# Mutating a minibinder against a PAS domain-containing protein

The target is a PAS domain-containing protein from Polyangiaceae.

Target sequence: MSAAEFDGLHFGAIRLDRHGTVKAYNDWEAALARRDKGTVLGKNFFTDVAPCTDVAAFRGRLDRLALSGDKSYVFDFDFEFPWGKRKVRIRFLVESDDERWVFVTDVT

Starting binder: GPEEEARERQVRLLRRLSSSERAIVFAAVSSPDPEEYGRSLPPRAREIFEELIKLGGSPDALADAVVEARQ

Structure prediction before any mutation:
Amino acid sequence: MSAAEFDGLHFGAIRLDRHGTVKAYNDWEAALARRDKGTVLGKNFFTDVAPCTDVAAFRGRLDRLALSGDKSYVFDFDFEFPWGKRKVRIRFLVESDDERWVFVTDVT
Amino acid sequence: GPEEEARERQVRLLRRLSSSERAIVFAAVSSPDPEEYGRSLPPRAREIFEELIKLGGSPDALADAVVEARQ
């Protein structure tokens, strides 16, 4: 999958390593967050990019999923931005310890 | 049985994809609007997505198939 194809997805897609470091971040997610993805790549998602997610209900779920080696989680979450809150639907998928996916869609 | 046969087909389809392609196909299939989100998939991923939609199954069953396919 090319960078252009990844950026062309109609949903947010973020790939993290085992430490929460952002390894991929597409244009859909960047537009939602109103961020330059060049300033996001290589940063820690939970402590640097999206501190609202550094909680049991988000980071804790992803950590438990990675530990279990099992299925995905689907849940709704309120992302907090300087310009306001956005309720999104989160989907987690762990392909490997260093390939953890966070997918973001509108609730409806 | 039919469930085991469907699972075997799902795994075979998913193994044709890279890990990143499997992940975005899973996201689209299990989304609230698979047709809309699947429309944005790259050609190889979309082809497999369409086959998975025809097979049916729950998001939980598909998640199990993804775990098996990543071998």

All structures and binding effects here are model predictions, so experiments might show something different.

## 1. S20I

Binder S20, in helix 2, rests against target W101 and makes a backbone hydrogen bond to target E99. As a result of S20I, predicted affinity decreases sharply. The isoleucine touches target M1 and W101, but the hydrogen bond disappears, as do the packing of binder S19 and the salt bridge of binder R22 with target E95. The extra bulk probably unseats this end of the helix.

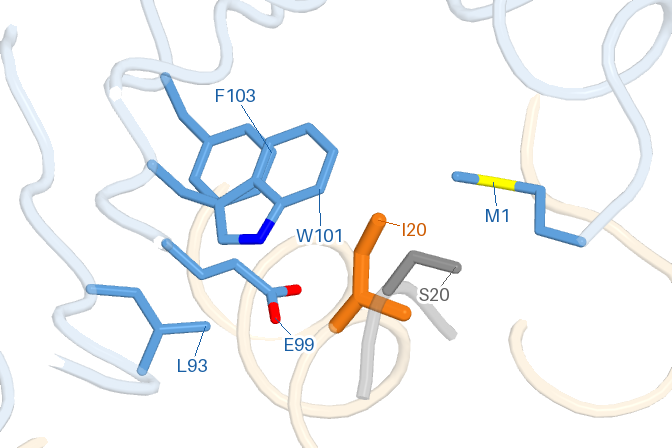
S20I, with the old side chain gray, the new one orange, and target M1, E99 and W101 blue. These views use one predicted model apiece and draw its polar contacts as dashes; the text counts only contacts that most of the models share.

## 2. D64E

In helix 5, binder D64 lies against target K71 and forms a salt bridge with it. The D64E variant's predicted engagement with the target remains steady, so the starting design stays. The glutamate finds no lasting partner, which suggests that the salt bridge contributes little.

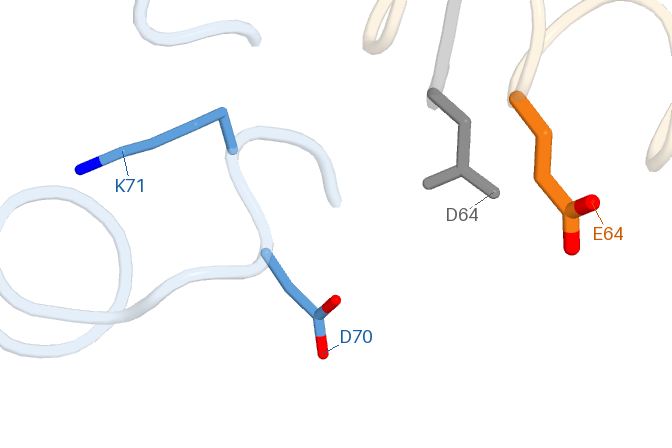
D64E beside target D70 and K71.

## 3. S40N

Binder S40, in helix 3, touches target L9 and H10 and hydrogen-bonds to the latter's backbone. Swap in S40N and the binder is expected to bind much like the best design so far. The asparagine leaves target L9 but still touches and hydrogen-bonds to H10, apparently an even trade. The serine stays.

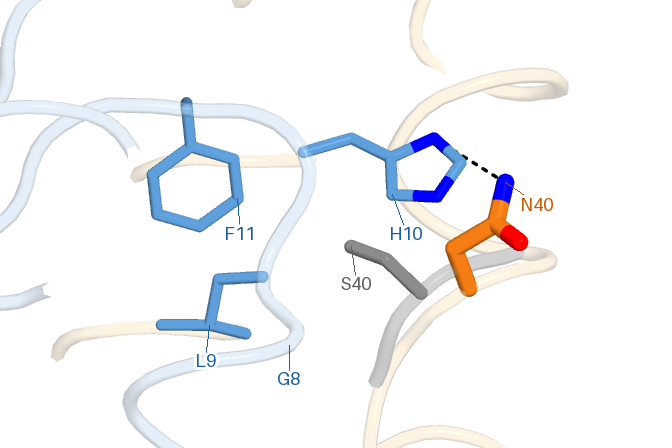
S40N with target G8, L9, H10 and F11.

## 4. L41Q

Binder L41 sits in a loop and only grazes target L9 and F11. Predicted binding under L41Q is severely impaired. The binder can no longer be placed reliably on the target, so there are no contacts to interpret. Perhaps a long polar side chain disturbs the loop's own packing.

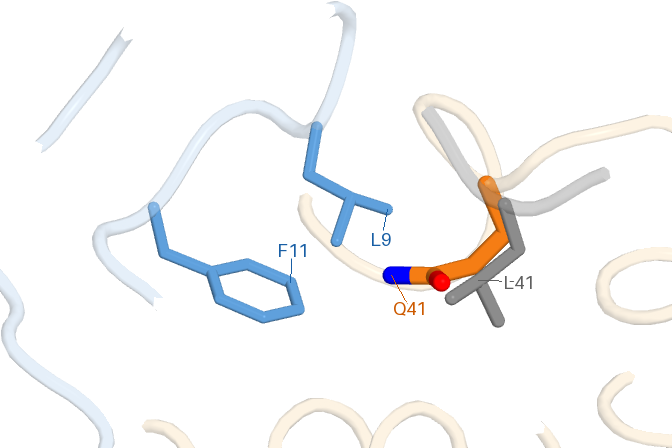
L41Q near target L9 and F11.

## 5. A27I

Binder A27, in helix 2, meets target F11 and F103. When A27I is introduced, the modelled complex is about as tight as before, and the mutation is not kept. The isoleucine also reaches target R91, while binder S30 loses its backbone hydrogen bond to that arginine. There seems to be room here, with gains and losses roughly cancelling.

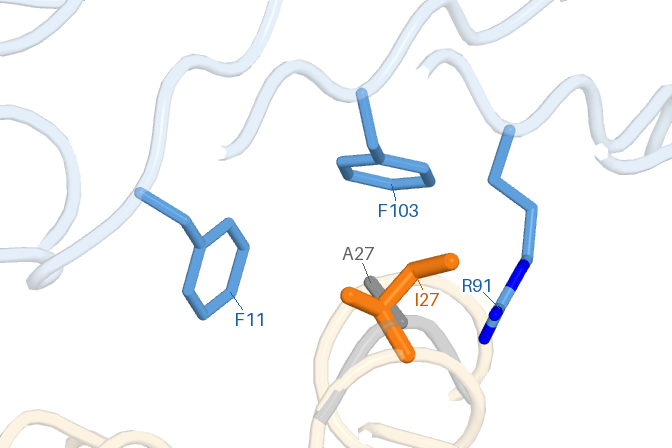
A27I among target F11, R91 and F103.

## 6. I24V

Binder I24, also in helix 2, sits on a hydrophobic patch of target M1, L9 and F103. With I24V, computed affinity holds. Valine reaches the same residues, so isoleucine's extra carbon appears dispensable. With nothing gained, the starting design remains the best so far.

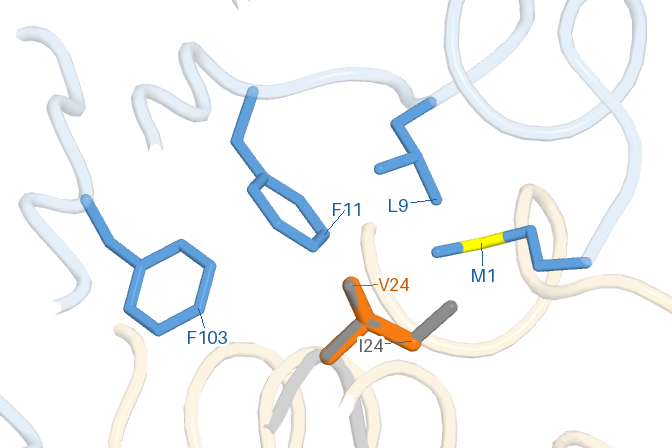
I24V with target M1, L9, F11 and F103.

## 7. A23L

The methyl group of binder A23 tucks against target W101 and F103 from helix 2. The A23L variant's predicted engagement fades badly. Leucine adds target L93, but binder S19 loses target E95 and E99, and binder S20 comes off target W101. The larger side chain probably wedges the start of the helix away from the target's sheet.

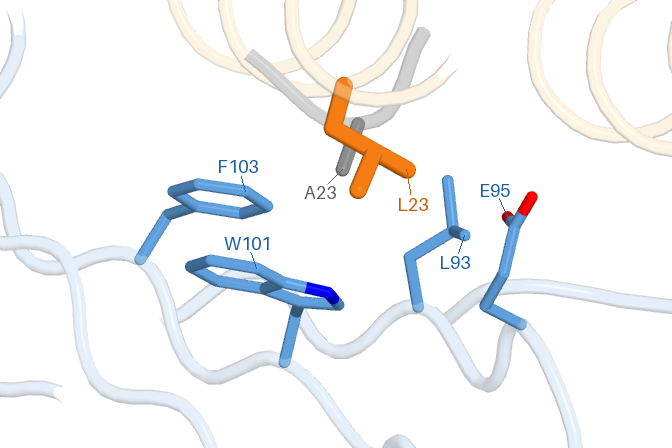
A23L with target L93, E95, W101 and F103.

## 8. L41F

Phenylalanine replaces the binder's loop leucine, which just brushes target L9 and F11. Swap in L41F and the design ends up a weaker binder in the prediction. The ring does pack against both residues, but the salt bridges from binder R22 to target E95 and from binder D64 to target K71 are lost. Accommodating it may shift the whole binder.

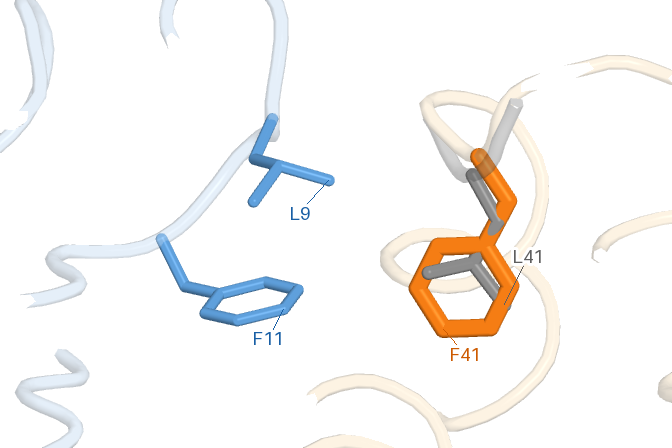
L41F beside target L9 and F11.

## 9. I24F

This design puts a ring where binder I24 meets target M1, L9 and F103. Computed binding under I24F is greatly impaired. Phenylalanine keeps those neighbours and adds target F6 and W101, so the contacts alone do not explain the loss. Its shape may strain a site that suits isoleucine and valine.

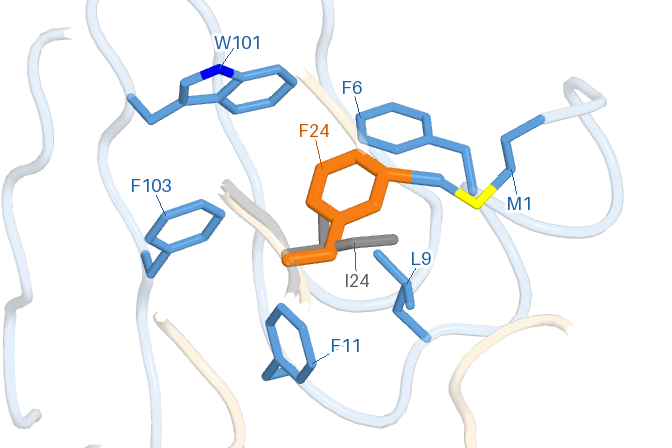
I24F among target M1, F6, L9, W101 and F103.

## 10. R70Q

Binder R70, in helix 5, hydrogen-bonds to the backbone of target G69 and V94 and leans on target E95. When R70Q is introduced, the predicted complex is tighter, and this becomes the best design so far. Glutamine keeps the target V94 and E95 contacts and releases G69. Binder F26 now reaches target F103, and binder V67 meets target K71, whose salt bridge to binder D64 is lost. The shorter, neutral side chain may let the helices settle more comfortably.

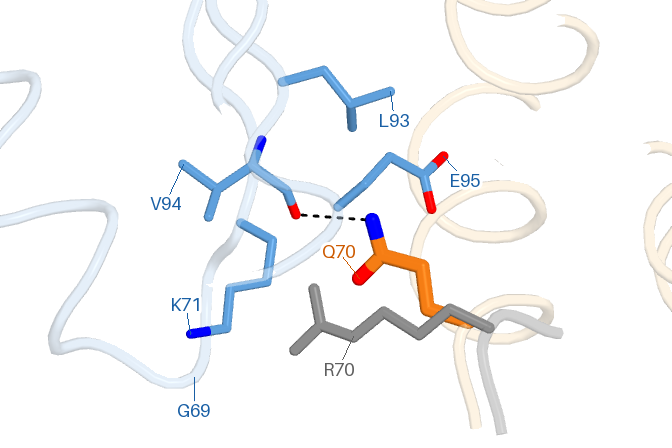
R70Q with target G69, K71, V94 and E95.

## 11. I24L

With R70Q in place, binder I24, still against target M1, L9 and F103, becomes its isomer leucine. As a result of I24L, predicted affinity decreases. Leucine touches the same residues, though binder V66 leaves target L93. Taken with valine and phenylalanine, this suggests a preference for branching at the beta carbon, close to the backbone.

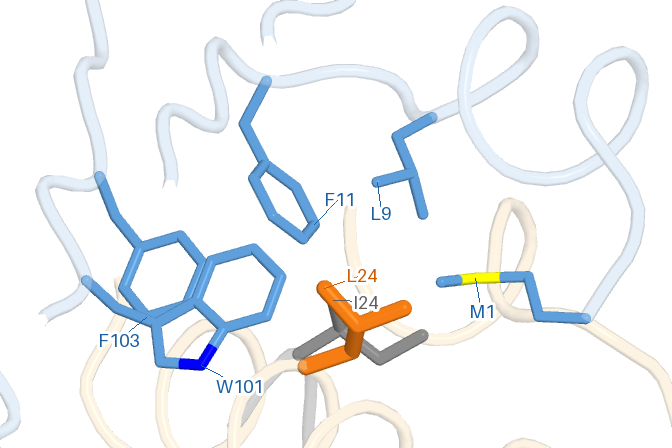
I24L with target M1, L9 and F103.

## 12. L41W

In the best design so far, binder L41 rests on target F11. The L41W variant's engagement is predicted to fade sharply. Tryptophan lies on target M1 instead, binder I24 loses target F103, binder V66 loses target L93, and binder S40 gives up its hydrogen bond to target H10. As with phenylalanine, bulk here seems to disturb distant contacts.

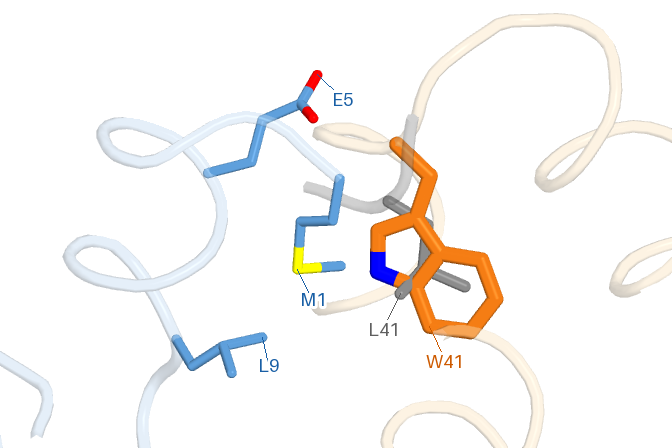
L41W with target M1, E5 and L9, the old binder superimposed on the new pose.

## 13. F26Y

Binder F26, in helix 2, lies across target S72, R91, L93 and F103. Swap in F26Y and predicted binding is about the same, so phenylalanine stays. Tyrosine keeps all those partners except target R91. The ring probably does the work, with the hydroxyl merely tolerated.

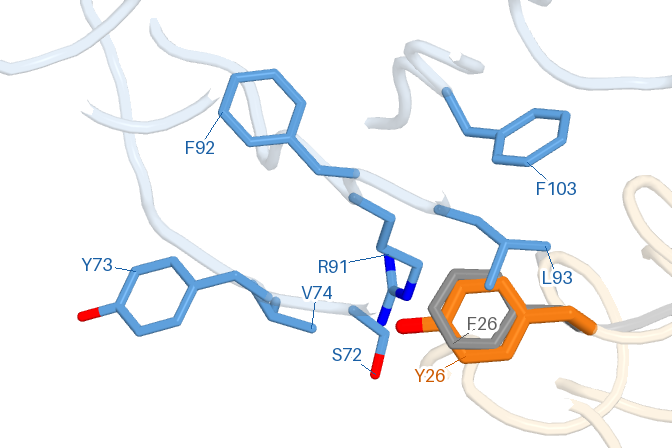
F26Y with target S72, R91, L93 and F103.

## 14. F26K

Lysine now replaces that binder ring over target S72, R91, L93 and F103. Modelled binding under F26K is severely impaired. No dependable bound arrangement emerges. A likely reason is that lysine removes the flat packing surface and brings a positive charge near hydrophobic residues and target R91.

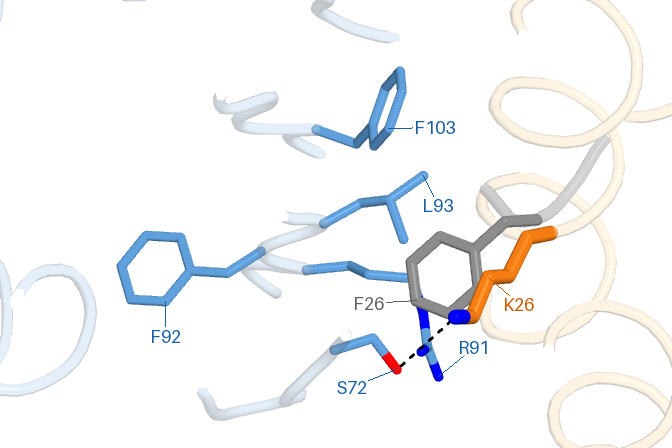
F26K with target S72, R91, L93 and F103.

## 15. A27S

This mutation adds a hydroxyl to binder A27, next to target F11 and F103. When A27S is introduced, the complex is essentially no different in predicted strength, and alanine stays. Serine touches both rings too. Since isoleucine is also accepted, the position looks fairly permissive.

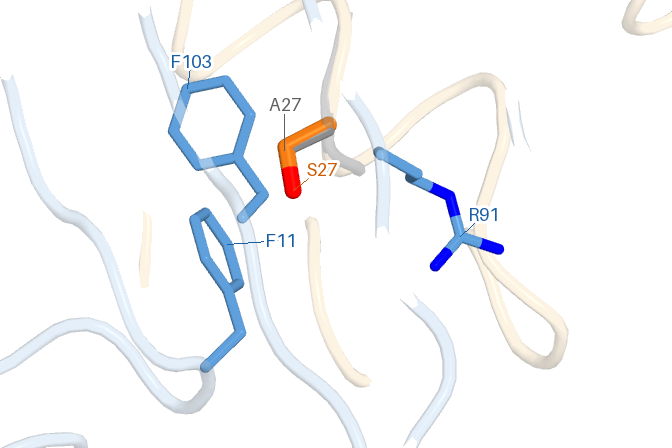
A27S beside target F11, R91 and F103.

## 16. A23L

Binder A23, against target W101 and F103, again becomes leucine, now alongside R70Q. As a result, computed affinity drops steeply. Leucine touches target L93 and W101 but loses F103, and binder S19 and S20 shed the same contacts as before. The repeat strengthens the inference that there is little room here.

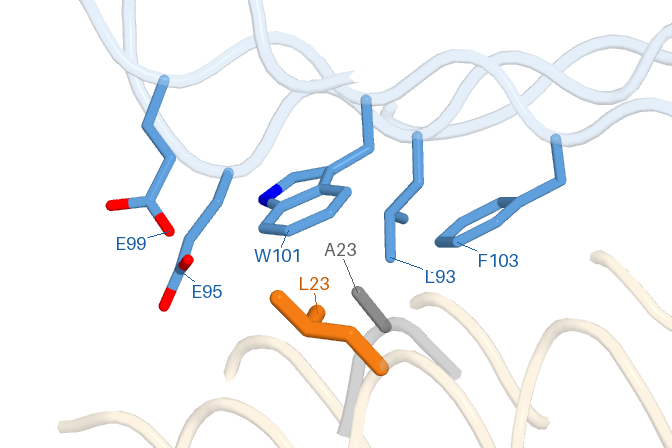
A23L with target L93, E95, E99, W101 and F103.

## 17. P32E

Binder P32, in a loop, only skims target R89, R91, T105, D106 and T108. The P32E variant's predicted engagement intensifies, making P32E/R70Q the best design so far. Glutamate lies along target R89 and forms salt bridges with both R89 and R91. Pairing a negative charge with these arginines is the likely source of the gain.

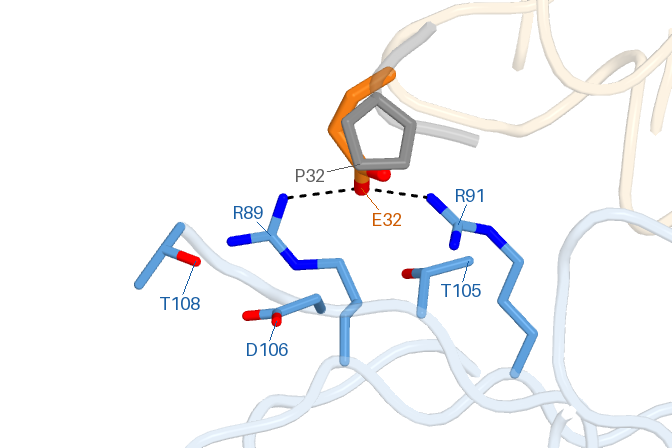
P32E with target R89, R91, T105, D106 and T108.

## 18. L41T

Threonine replaces binder L41, which still touches target F11. Swap in L41T and the binder is expected to bind about as well as the best design so far, which keeps its leucine. Threonine only grazes target L9, and contacts elsewhere rearrange. Given the losses with glutamine and the aromatics, compactness may matter more here than hydrophobic contact.

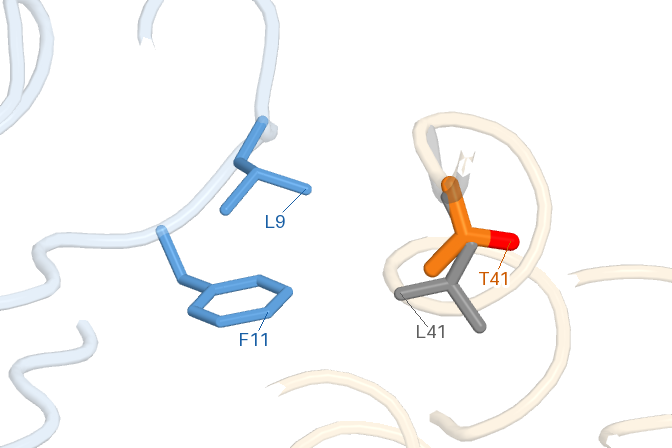
L41T near target L9 and F11.

## 19. Y37G

Binder Y37, in helix 3, covers target H10, F11 and T105. Predicted binding under Y37G is impaired. Glycine retains only a faint contact with target F11. The lost ring packing probably explains this, and glycine may also loosen the helix.

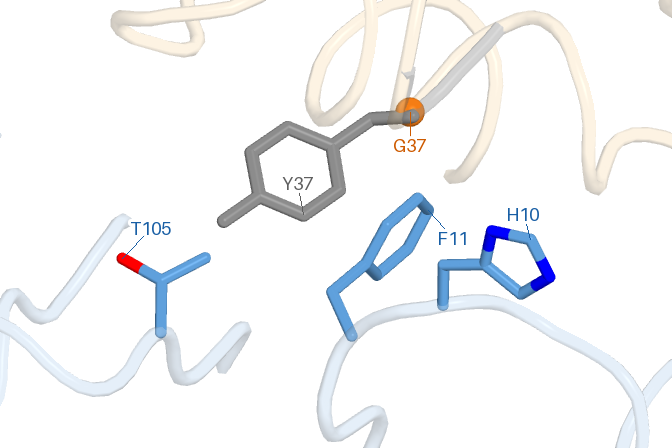
Y37G with target H10, F11 and T105.

## What the target wants from a binder

The best design overall is P32E/R70Q, with a confidently modelled interface and far better predicted binding than the start.

Final binder: GPEEEARERQVRLLRRLSSSERAIVFAAVSSEDPEEYGRSLPPRAREIFEELIKLGGSPDALADAVVEAQQ

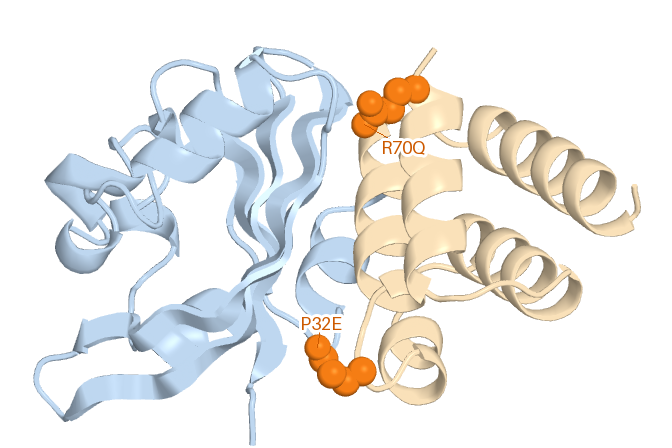
The final complex, with the target pale blue, the binder pale orange, and the P32E and R70Q side chains as orange spheres.

The predictions favor a helix seated closely on the target's hydrophobic surface of L9, F11, L93, W101 and F103. On the binder, that means small residues at 20 and 23, isoleucine or valine at 24, and an aromatic ring at 26, supported by Y37 from the next helix. Around this core, they favor glutamate at binder position 32, facing target R89 and R91, and glutamine over arginine at binder position 70, beside target V94 and E95. Binder positions 27, 40 and 64 tolerate the substitutions tried.

The changes to avoid on the binder are added bulk at 20 or 23, leucine or phenylalanine at 24, lysine at 26, glycine at 37, and glutamine or aromatics at 41. A larger side chain often touches more of this target yet lowers predicted affinity, probably because it unseats contacts elsewhere.